# Reshaping a minibinder against a DUF3572 protein

A lone arginine stood beside a stretch of leucines, isoleucines and alanines on the target, a DUF3572 domain-containing protein from Alphaproteobacteria. Together with a group of acidic residues, they formed the mostly helical site for a 78-residue minibinder.

Target sequence: MIREGKRPVGSGKDAETIGIDALSFLAGNGELLTRFLDLTGLTIEQLRTEATKPAFFVGLLDFILGHEPTLMDFANAAELDPAEVALARERLANRQSAT

Starting binder sequence: SRERVERVIALGEAILKEFEPDMDPRDPDFEEEFERLKRKLLRKVREGDEEGVKRGLSEVIALIIVIIAVFLKKRAQQ

Backbone model:
């Protein structure tokens, strides 16, 4: 029986929710999101398909994890420990490997 | 969950409002596409179709990313 809206210690969010939070964070800083999309090399037509796949969000989290100041800003905004971001990336990567 | 669906829909609505001034008739009808995907997503929620909700969320998120990419690149190429 669940009495509170949030679950306990550490990871209160699943990896997919952290991915959505990362997208929202970058959307609020359009220059960062543009840099990430340019690094992917995807055309607009390809984005429509590729953004539905876990690999896209693995890449998004890798972009954030690869720059310490960005990681710290995201973690603070999302009220996460930076280690939770790395864990979310690993969980999403494991889902794409399982296929 | 229902909160994740609401969060994604709100983001899509905010993005469409932000870029409304940059739209012209030759752009895809992003508003119509968003409404179509939103209706499909909400139908899957009502049906309790968890896999359908996951796919519907992915589709709406992908459209949001496309919209942002199109219009941020337009602004950068002034």
């Amino acid at each position: 029986m669940i009495r509170e809206g949030k679950r306990p210690v550490g990871s209160g969010k699943d990896a997919e929710t952290i991915g959505i939070d990362a997208l929202s964070f970058l959307a609020g800083n359009g220059e960062l999101l543009t840099r990430f999309l340019d690094l992917t090399g995807l055309t607009i037509e390809q984005l429509r398909t590729e953004a539905t796949k876990p690999a896209f969000f693995v890449g998004l989290l890798d972009f954030i994890l690869g720059h310490e100041p960005t990681l710290m800003d995201f973690a603070n905004a999302a009220e996460l420990d930076p280690a939770e971001v790395a864990l979310a990336r690993e969980r999403l990567a494991n889902r794409q490997s399982a296929t | 969950s229902r909160e994740r669906v609401e969060r994604v829909i709100a983001l899509g609505e905010a993005i469409l409002k932000e870029f409304e001034p940059d739209m012209d008739p030759r752009d895809p009808d992003f508003e119509e596409e968003f409404e179509r995907l939103k209706r499909k997503l909400l139908r899957k929620v009502r049906e309790g179709d968890e896999e359908g909700v996951k796919r519907g969320l992915s589709e709406v998120i992908a459209l949001i990313i496309v919209i942002i990419a199109v219009f941020l690149k337009k602004r950068a190429q002034q």

The binder laid its third helix along the hydrophobic stretch. Its first helix met the target's Asp14, Glu16 and Asp21, and its second reached the arginine, Arg48. All structures and outcomes were computed, not measured, with each effect judged by comparing how predicted interfaces scored. Every variant was made from the template, meaning the best design so far, and compared with it.

## I68R

Ile68, on the binder's third helix, rested against the target's Leu33. With arginine in its place, the variant scored far above the starting design and became the template.

Arg68 kept the Leu33 contact, reached the target's Gly30 and hydrogen-bonded to the backbone of Ala27. Arginine probably suited this spot because its stem can pack while its tip donates to a carbonyl oxygen. The whole binder also shifted, rearranging the first helix's contacts, so the gain may not have been purely local.

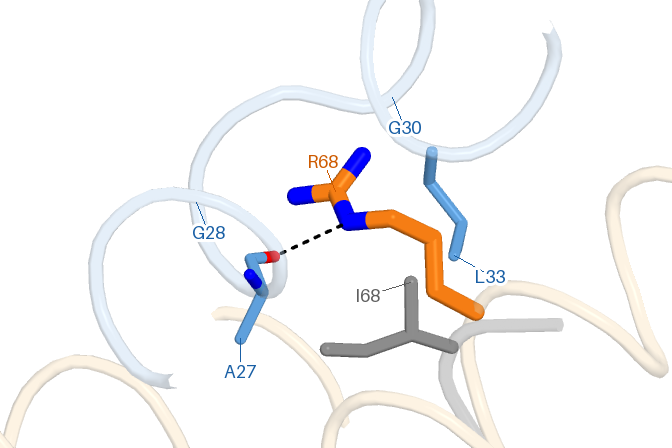
I68R, with the old side chain in gray, the new one in orange and the target's Ala27, Gly28, Gly30 and Leu33 in blue. Here and below, any dashes link polar atoms that lie close in one sampled model; the discussion ignores those that don't recur across predictions.

## I65A

Alanine replaced the binder's Ile65, which sat on the third helix among the target's Leu23, Ala27, Leu33 and Leu47. This variant scored far below the template.

Of those partners, Ala65 reached only Ala27 and Leu33. In this template, the shorter side chain probably left hydrophobic space unfilled.

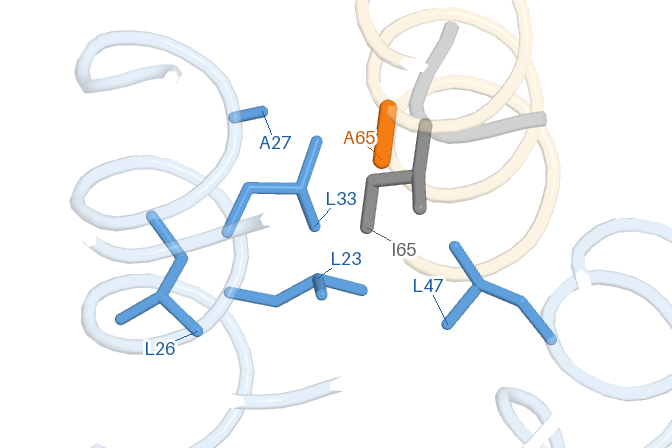
I65A beside the target's Leu23, Leu26, Ala27, Leu33 and Leu47.

## I61L

One turn earlier, the binder's Ile61 touched the target's Leu23 and Ser24. Changing it to leucine gave a variant that scored above the template, and the substitution was carried forward.

Leu61 had the same partners, while the binder's Ile65 gained contact with the target's Leu26. Leucine branches farther from the backbone and favors helices, so it may have let this segment settle more comfortably.

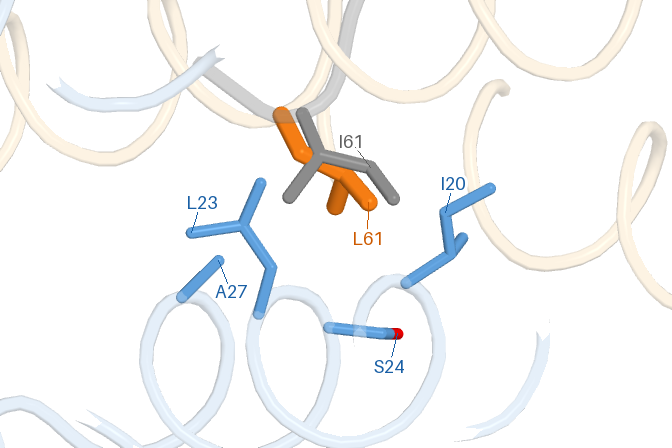
I61L with the target's Ile20, Leu23, Ser24 and Ala27.

## S58R

The binder's Ser58, a third-helix residue lying against the target's Thr52, became arginine. The result scored about level with the template and was not kept.

Arg58 added a salt bridge to the target's Glu16 and packing against Ile20 and Phe57. The cost of ordering and desolvating a long charged side chain may have offset these contacts.

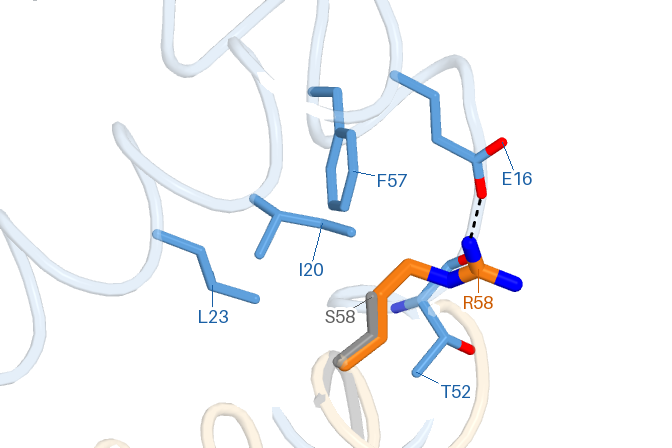
S58R among the target's Glu16, Ile20, Thr52 and Phe57.

## V70M

Late in the third helix, the binder's Val70 met the target's Ile44. Methionine here scored much the same, so valine stayed.

Met70 touched the same isoleucine, and its extra length apparently found nothing more to hold.

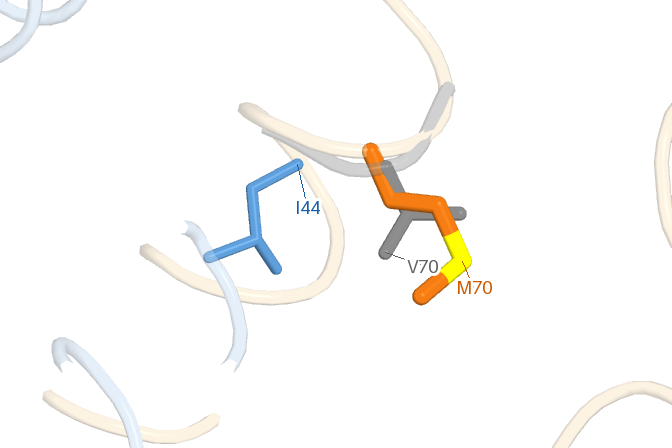
V70M next to the target's Ile44.

## R4Y/E51R

This variant put tyrosine at the binder's Arg4 and arginine at its Glu51. Arg4, on the first helix, had paired with the target's Asp21 near the like-charged Lys13, while Glu51, on the third, had lain near the target's Glu16. The pair scored on a par with the template.

Tyr4 hydrogen-bonded to Asp21 and leaned on the target's Ile20, whereas Arg51 found no lasting partner. Removing both like-charge pairings brought no net gain, although opposing effects could have cancelled.

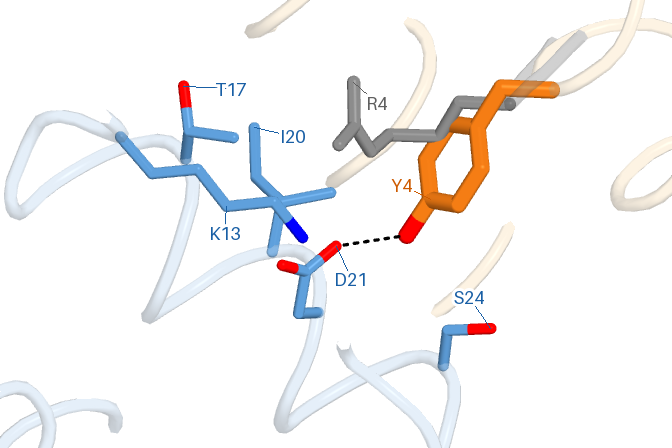
R4Y near the target's Lys13, Thr17, Ile20 and Asp21.

## E33D/L57I

The binder's Glu33, which formed a salt bridge from the second helix to the target's Arg48, became aspartate. Its Leu57, on the third helix against the target's Ile20, became isoleucine. Together they scored below the template.

Asp33 preserved the bridge, but Ile57 only grazed Ile20, and the binder's Arg36 came near the like-charged Arg48. Looser packing or repulsion could explain the drop, and neither substitution was tested alone.

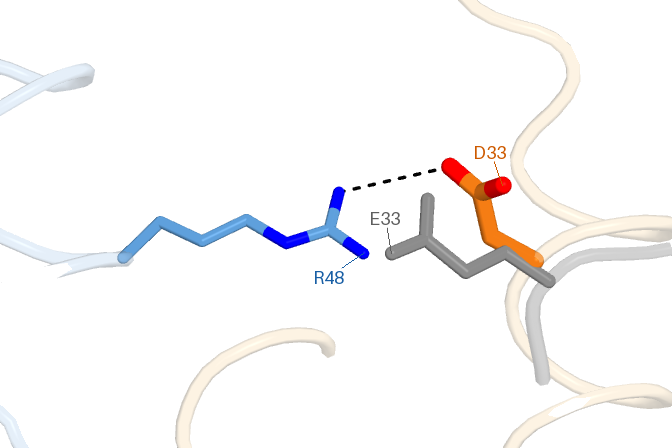
E33D opposite the target's Arg48.

## F30Y

Phe30, on the binder's second helix, only brushed the target's Arg48. Substituting tyrosine left the score essentially unchanged.

Tyr30 made no persistent contact with the target, suggesting a peripheral position.

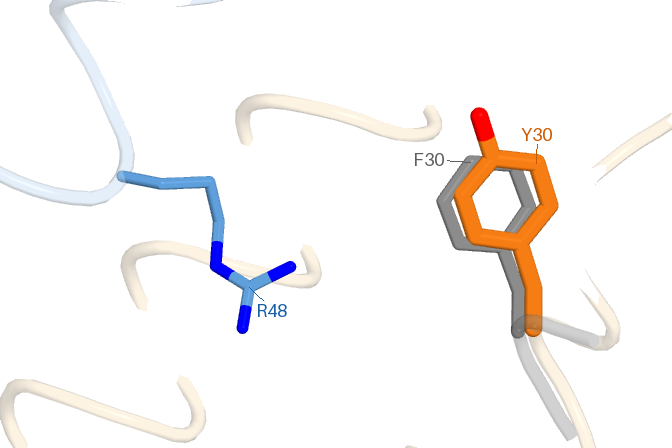
F30Y with the target's Arg48.

## I65W

Tryptophan replaced the binder's Ile65, by now surrounded by the target's Leu23, Leu26, Ala27, Leu33 and Leu47. The score fell far below the template's.

Trp65 kept those neighbors, added the target's Phe36, Leu37, Phe56 and Leu60, and hydrogen-bonded to the Leu23 backbone. These contacts alone did not explain the loss. The bulky ring may have wedged too deeply between the target's helices.

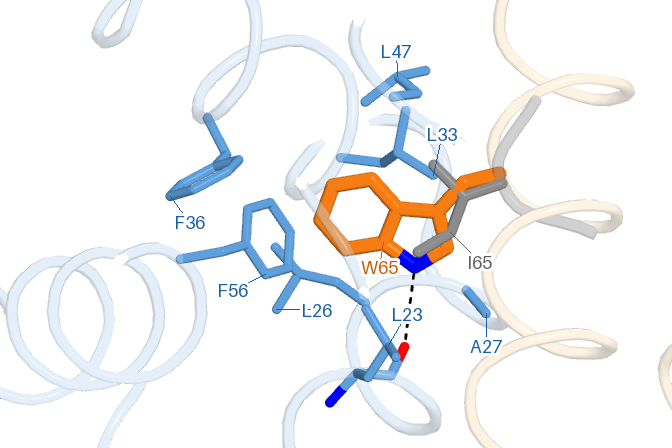
I65W amid the target's Leu23, Leu26, Leu33, Phe36, Leu47 and Phe56.

## L57H

The binder's Leu57, lying against the target's Ile20, was changed to histidine. This variant scored far below the template.

His57 still touched Ile20, but a polar ring was probably a poor match for that aliphatic surface. The binder's Leu11 also lost contact with the target's Gly28.

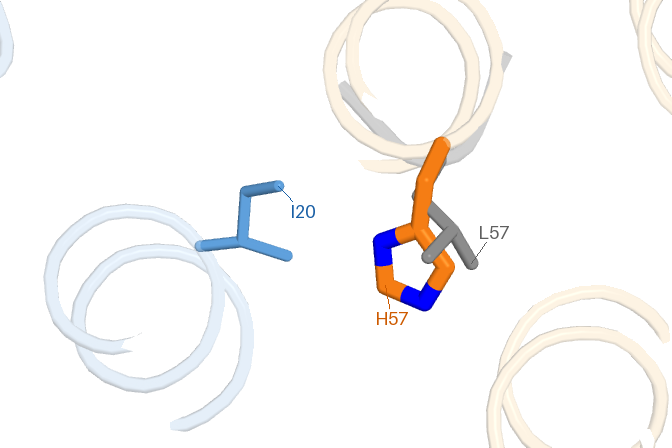
L57H beside the target's Ile20.

## V8F

On the binder's first helix, Val8 made only glancing contact with the target's Ser24. The phenylalanine variant scored below the template.

Phe8 pressed against the target's Ile20 and Ser24, while the binder's Leu11 parted from the target's Ala27 and Gly28. The ring may have propped the first helix away from the surface.

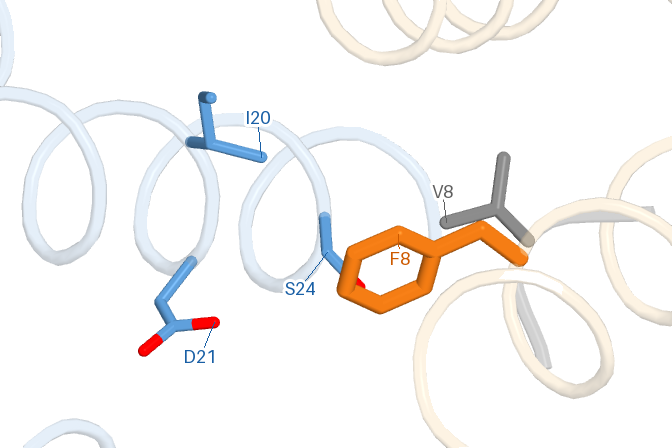
V8F facing the target's Ile20, Asp21 and Ser24.

## E51D

Aspartate replaced the binder's Glu51, close to the target's similarly negative Glu16. Variant and template scored about equally.

Asp51 remained near Glu16, so any repulsion presumably persisted. The salt bridge from the binder's Glu33 to the target's Arg48 disappeared without evident cost.

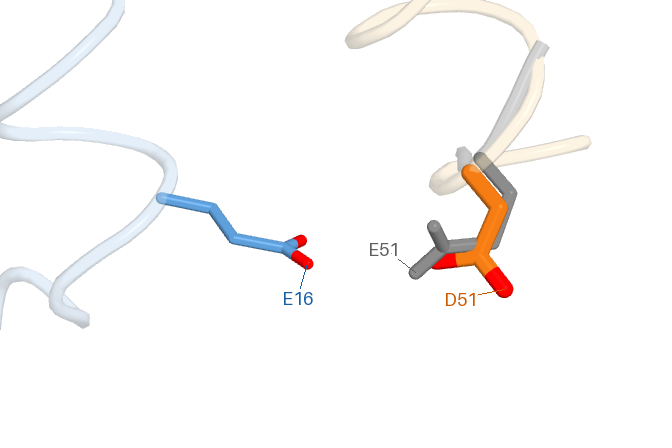
E51D near the target's Glu16.

## K54L

Lys54, on the binder's third helix, formed salt bridges with the target's Asp14 and Glu16 and lay along Glu16 and Ile20. With leucine there, the design scored neither clearly above nor below the template.

Leu54 merely skimmed the target's Glu16, Thr17 and Ile20. The lost bridges may have been worth little, as is common where water competes for charges. The binder's Glu51 also no longer sat near Glu16, which could have compensated.

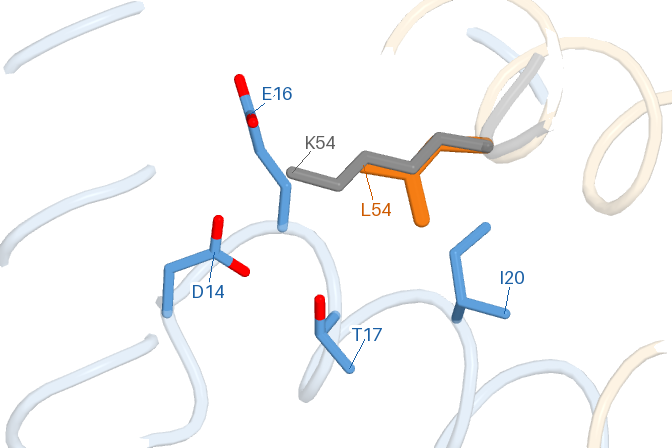
K54L with the target's Asp14, Glu16, Thr17 and Ile20.

## A62N/A69E

Two alanines on the binder's third helix changed together. Ala62, in faint contact with the target's Ala51 and Thr52, became asparagine, and Ala69, against the target's Ile44, became glutamate. The combination scored far below the template.

Asn62 touched Ala51 and hydrogen-bonded to the target's Leu47 backbone, while Glu69 lay against the target's Leu37 and Ile44. A charge among hydrophobic residues was a plausible cause, as was crowding at position 62, but the two could not be separated.

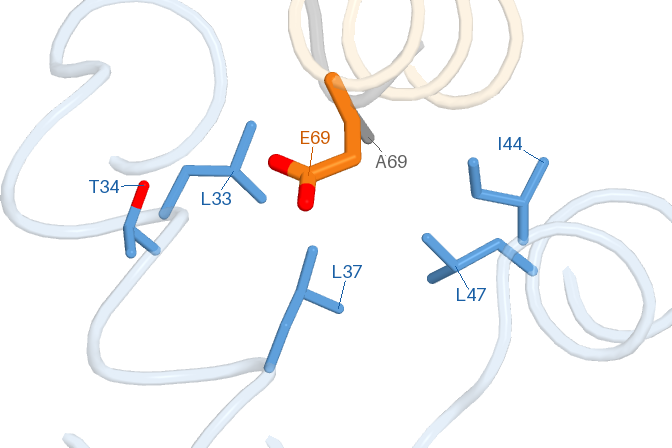
A69E among the target's Leu33, Leu37, Ile44 and Leu47.

## R68L

Leucine replaced the binder's Arg68, which hydrogen-bonded to the target's Ala27 backbone and touched Gly30 and Leu33. It scored far below the template.

Leu68 packed against Ala27 and Leu33, but its side chain could not donate a hydrogen bond. Isoleucine and leucine had now both fared much worse than arginine, suggesting that this spot rewarded reach and a polar tip.

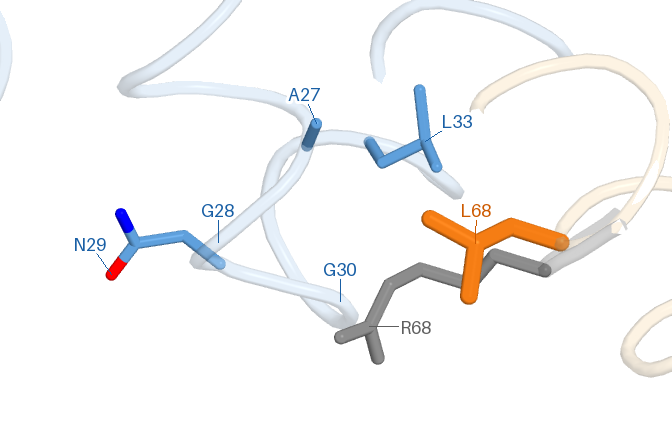
R68L beside the target's Ala27, Gly28, Asn29, Gly30 and Leu33.

## S58R/I65A

Two earlier substitutions were combined. The binder's Ser58, against the target's Thr52, became arginine, and its Ile65, among the target's Leu23, Leu26, Ala27, Leu33 and Leu47, became alanine. This variant scored above the template, and both substitutions were carried forward.

Arg58 lay across the target's Ile20 and Phe57, this time without a salt bridge. Ala65 touched Leu33 and Leu47, and the binder's Leu61 gained contact with Ile20.

Alone, S58R had made little difference and I65A had cost a great deal. Perhaps the smaller residue let the helix reseat while arginine supplied packing farther along it. However, I65A had been tested alone before Leu61 was present, so that leucine may also have changed its effect.

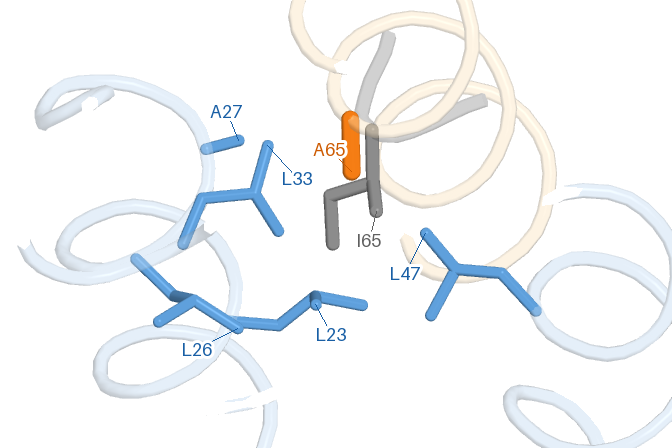
I65A, from the paired variant, with the target's Leu23, Leu26, Ala27, Leu33 and Leu47.

## L61P

The binder's Leu61, now touching the target's Ile20, Leu23 and Ser24, became proline. The variant scored far below the template.

The binder could not be placed reliably, leaving no contacts to interpret. Proline lacks the backbone amide hydrogen that a helix needs, and it probably disrupted the main binding helix.

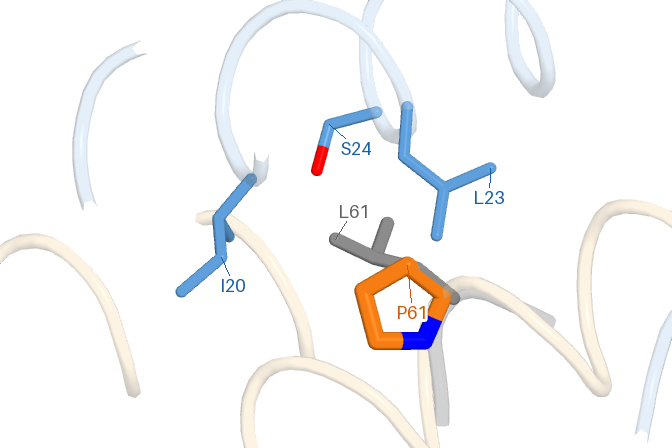
L61P with the target's Ile20, Leu23 and Ser24.

## L61G

Glycine was next substituted for the same leucine, facing the target's Ile20, Leu23 and Ser24. Its score was far below the template's.

Gly61 made only marginal contact with the target's Leu23 and Ala27, and the binder's Ala65 lost the target's Leu47. Missing packing and a more flexible helix likely both contributed.

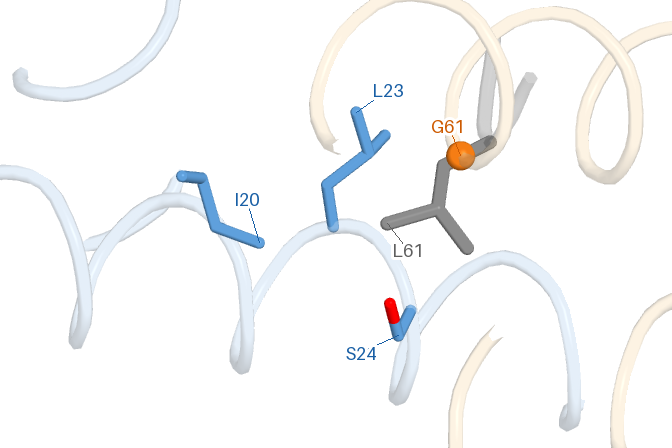
L61G opposite the target's Ile20, Leu23 and Ser24.

## The resulting design

The best design overall was S58R/I61L/I65A/I68R. It scored far above the starting binder, and its interface was predicted with confidence.

Final binder sequence: SRERVERVIALGEAILKEFEPDMDPRDPDFEEEFERLKRKLLRKVREGDEEGVKRGLREVLALIAVIRAVFLKKRAQQ

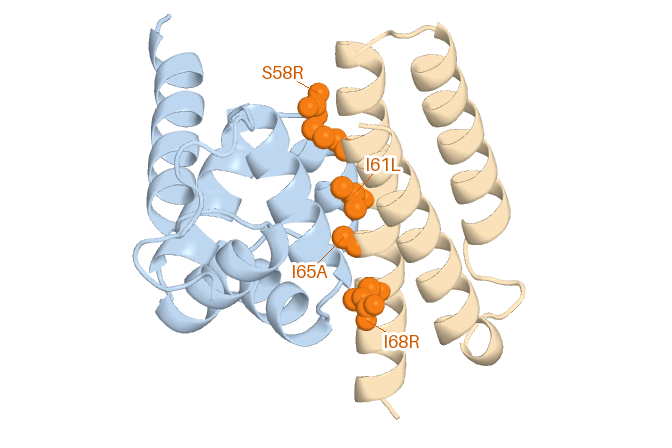
The final complex, with the target in pale blue, the binder in pale orange and the side chains that differ from the start as orange spheres.

## What this target wanted from a binder

The predictions favored an interface carried by the binder's third helix. They preferred arginine at position 68, reaching the target's Ala27 backbone, and leucines at 57 and 61, covering the target's Ile20, Leu23 and Ser24. Binder position 65 depended on context: alanine was favored alongside Arg58 and Leu61, but isoleucine was much better alongside Ser58 and Ile61.

They disfavored large rings at binder positions 8 and 65, histidine at 57, proline or glycine at 61, and purely aliphatic side chains at 68. The pairs E33D/L57I and A62N/A69E were also best avoided. The substitutions tried at 4, 30, 51, 54 and 70 made little difference, so predicted binding appeared to depend more on well-fitted packing and a backbone hydrogen bond than on charge pairing at the rim.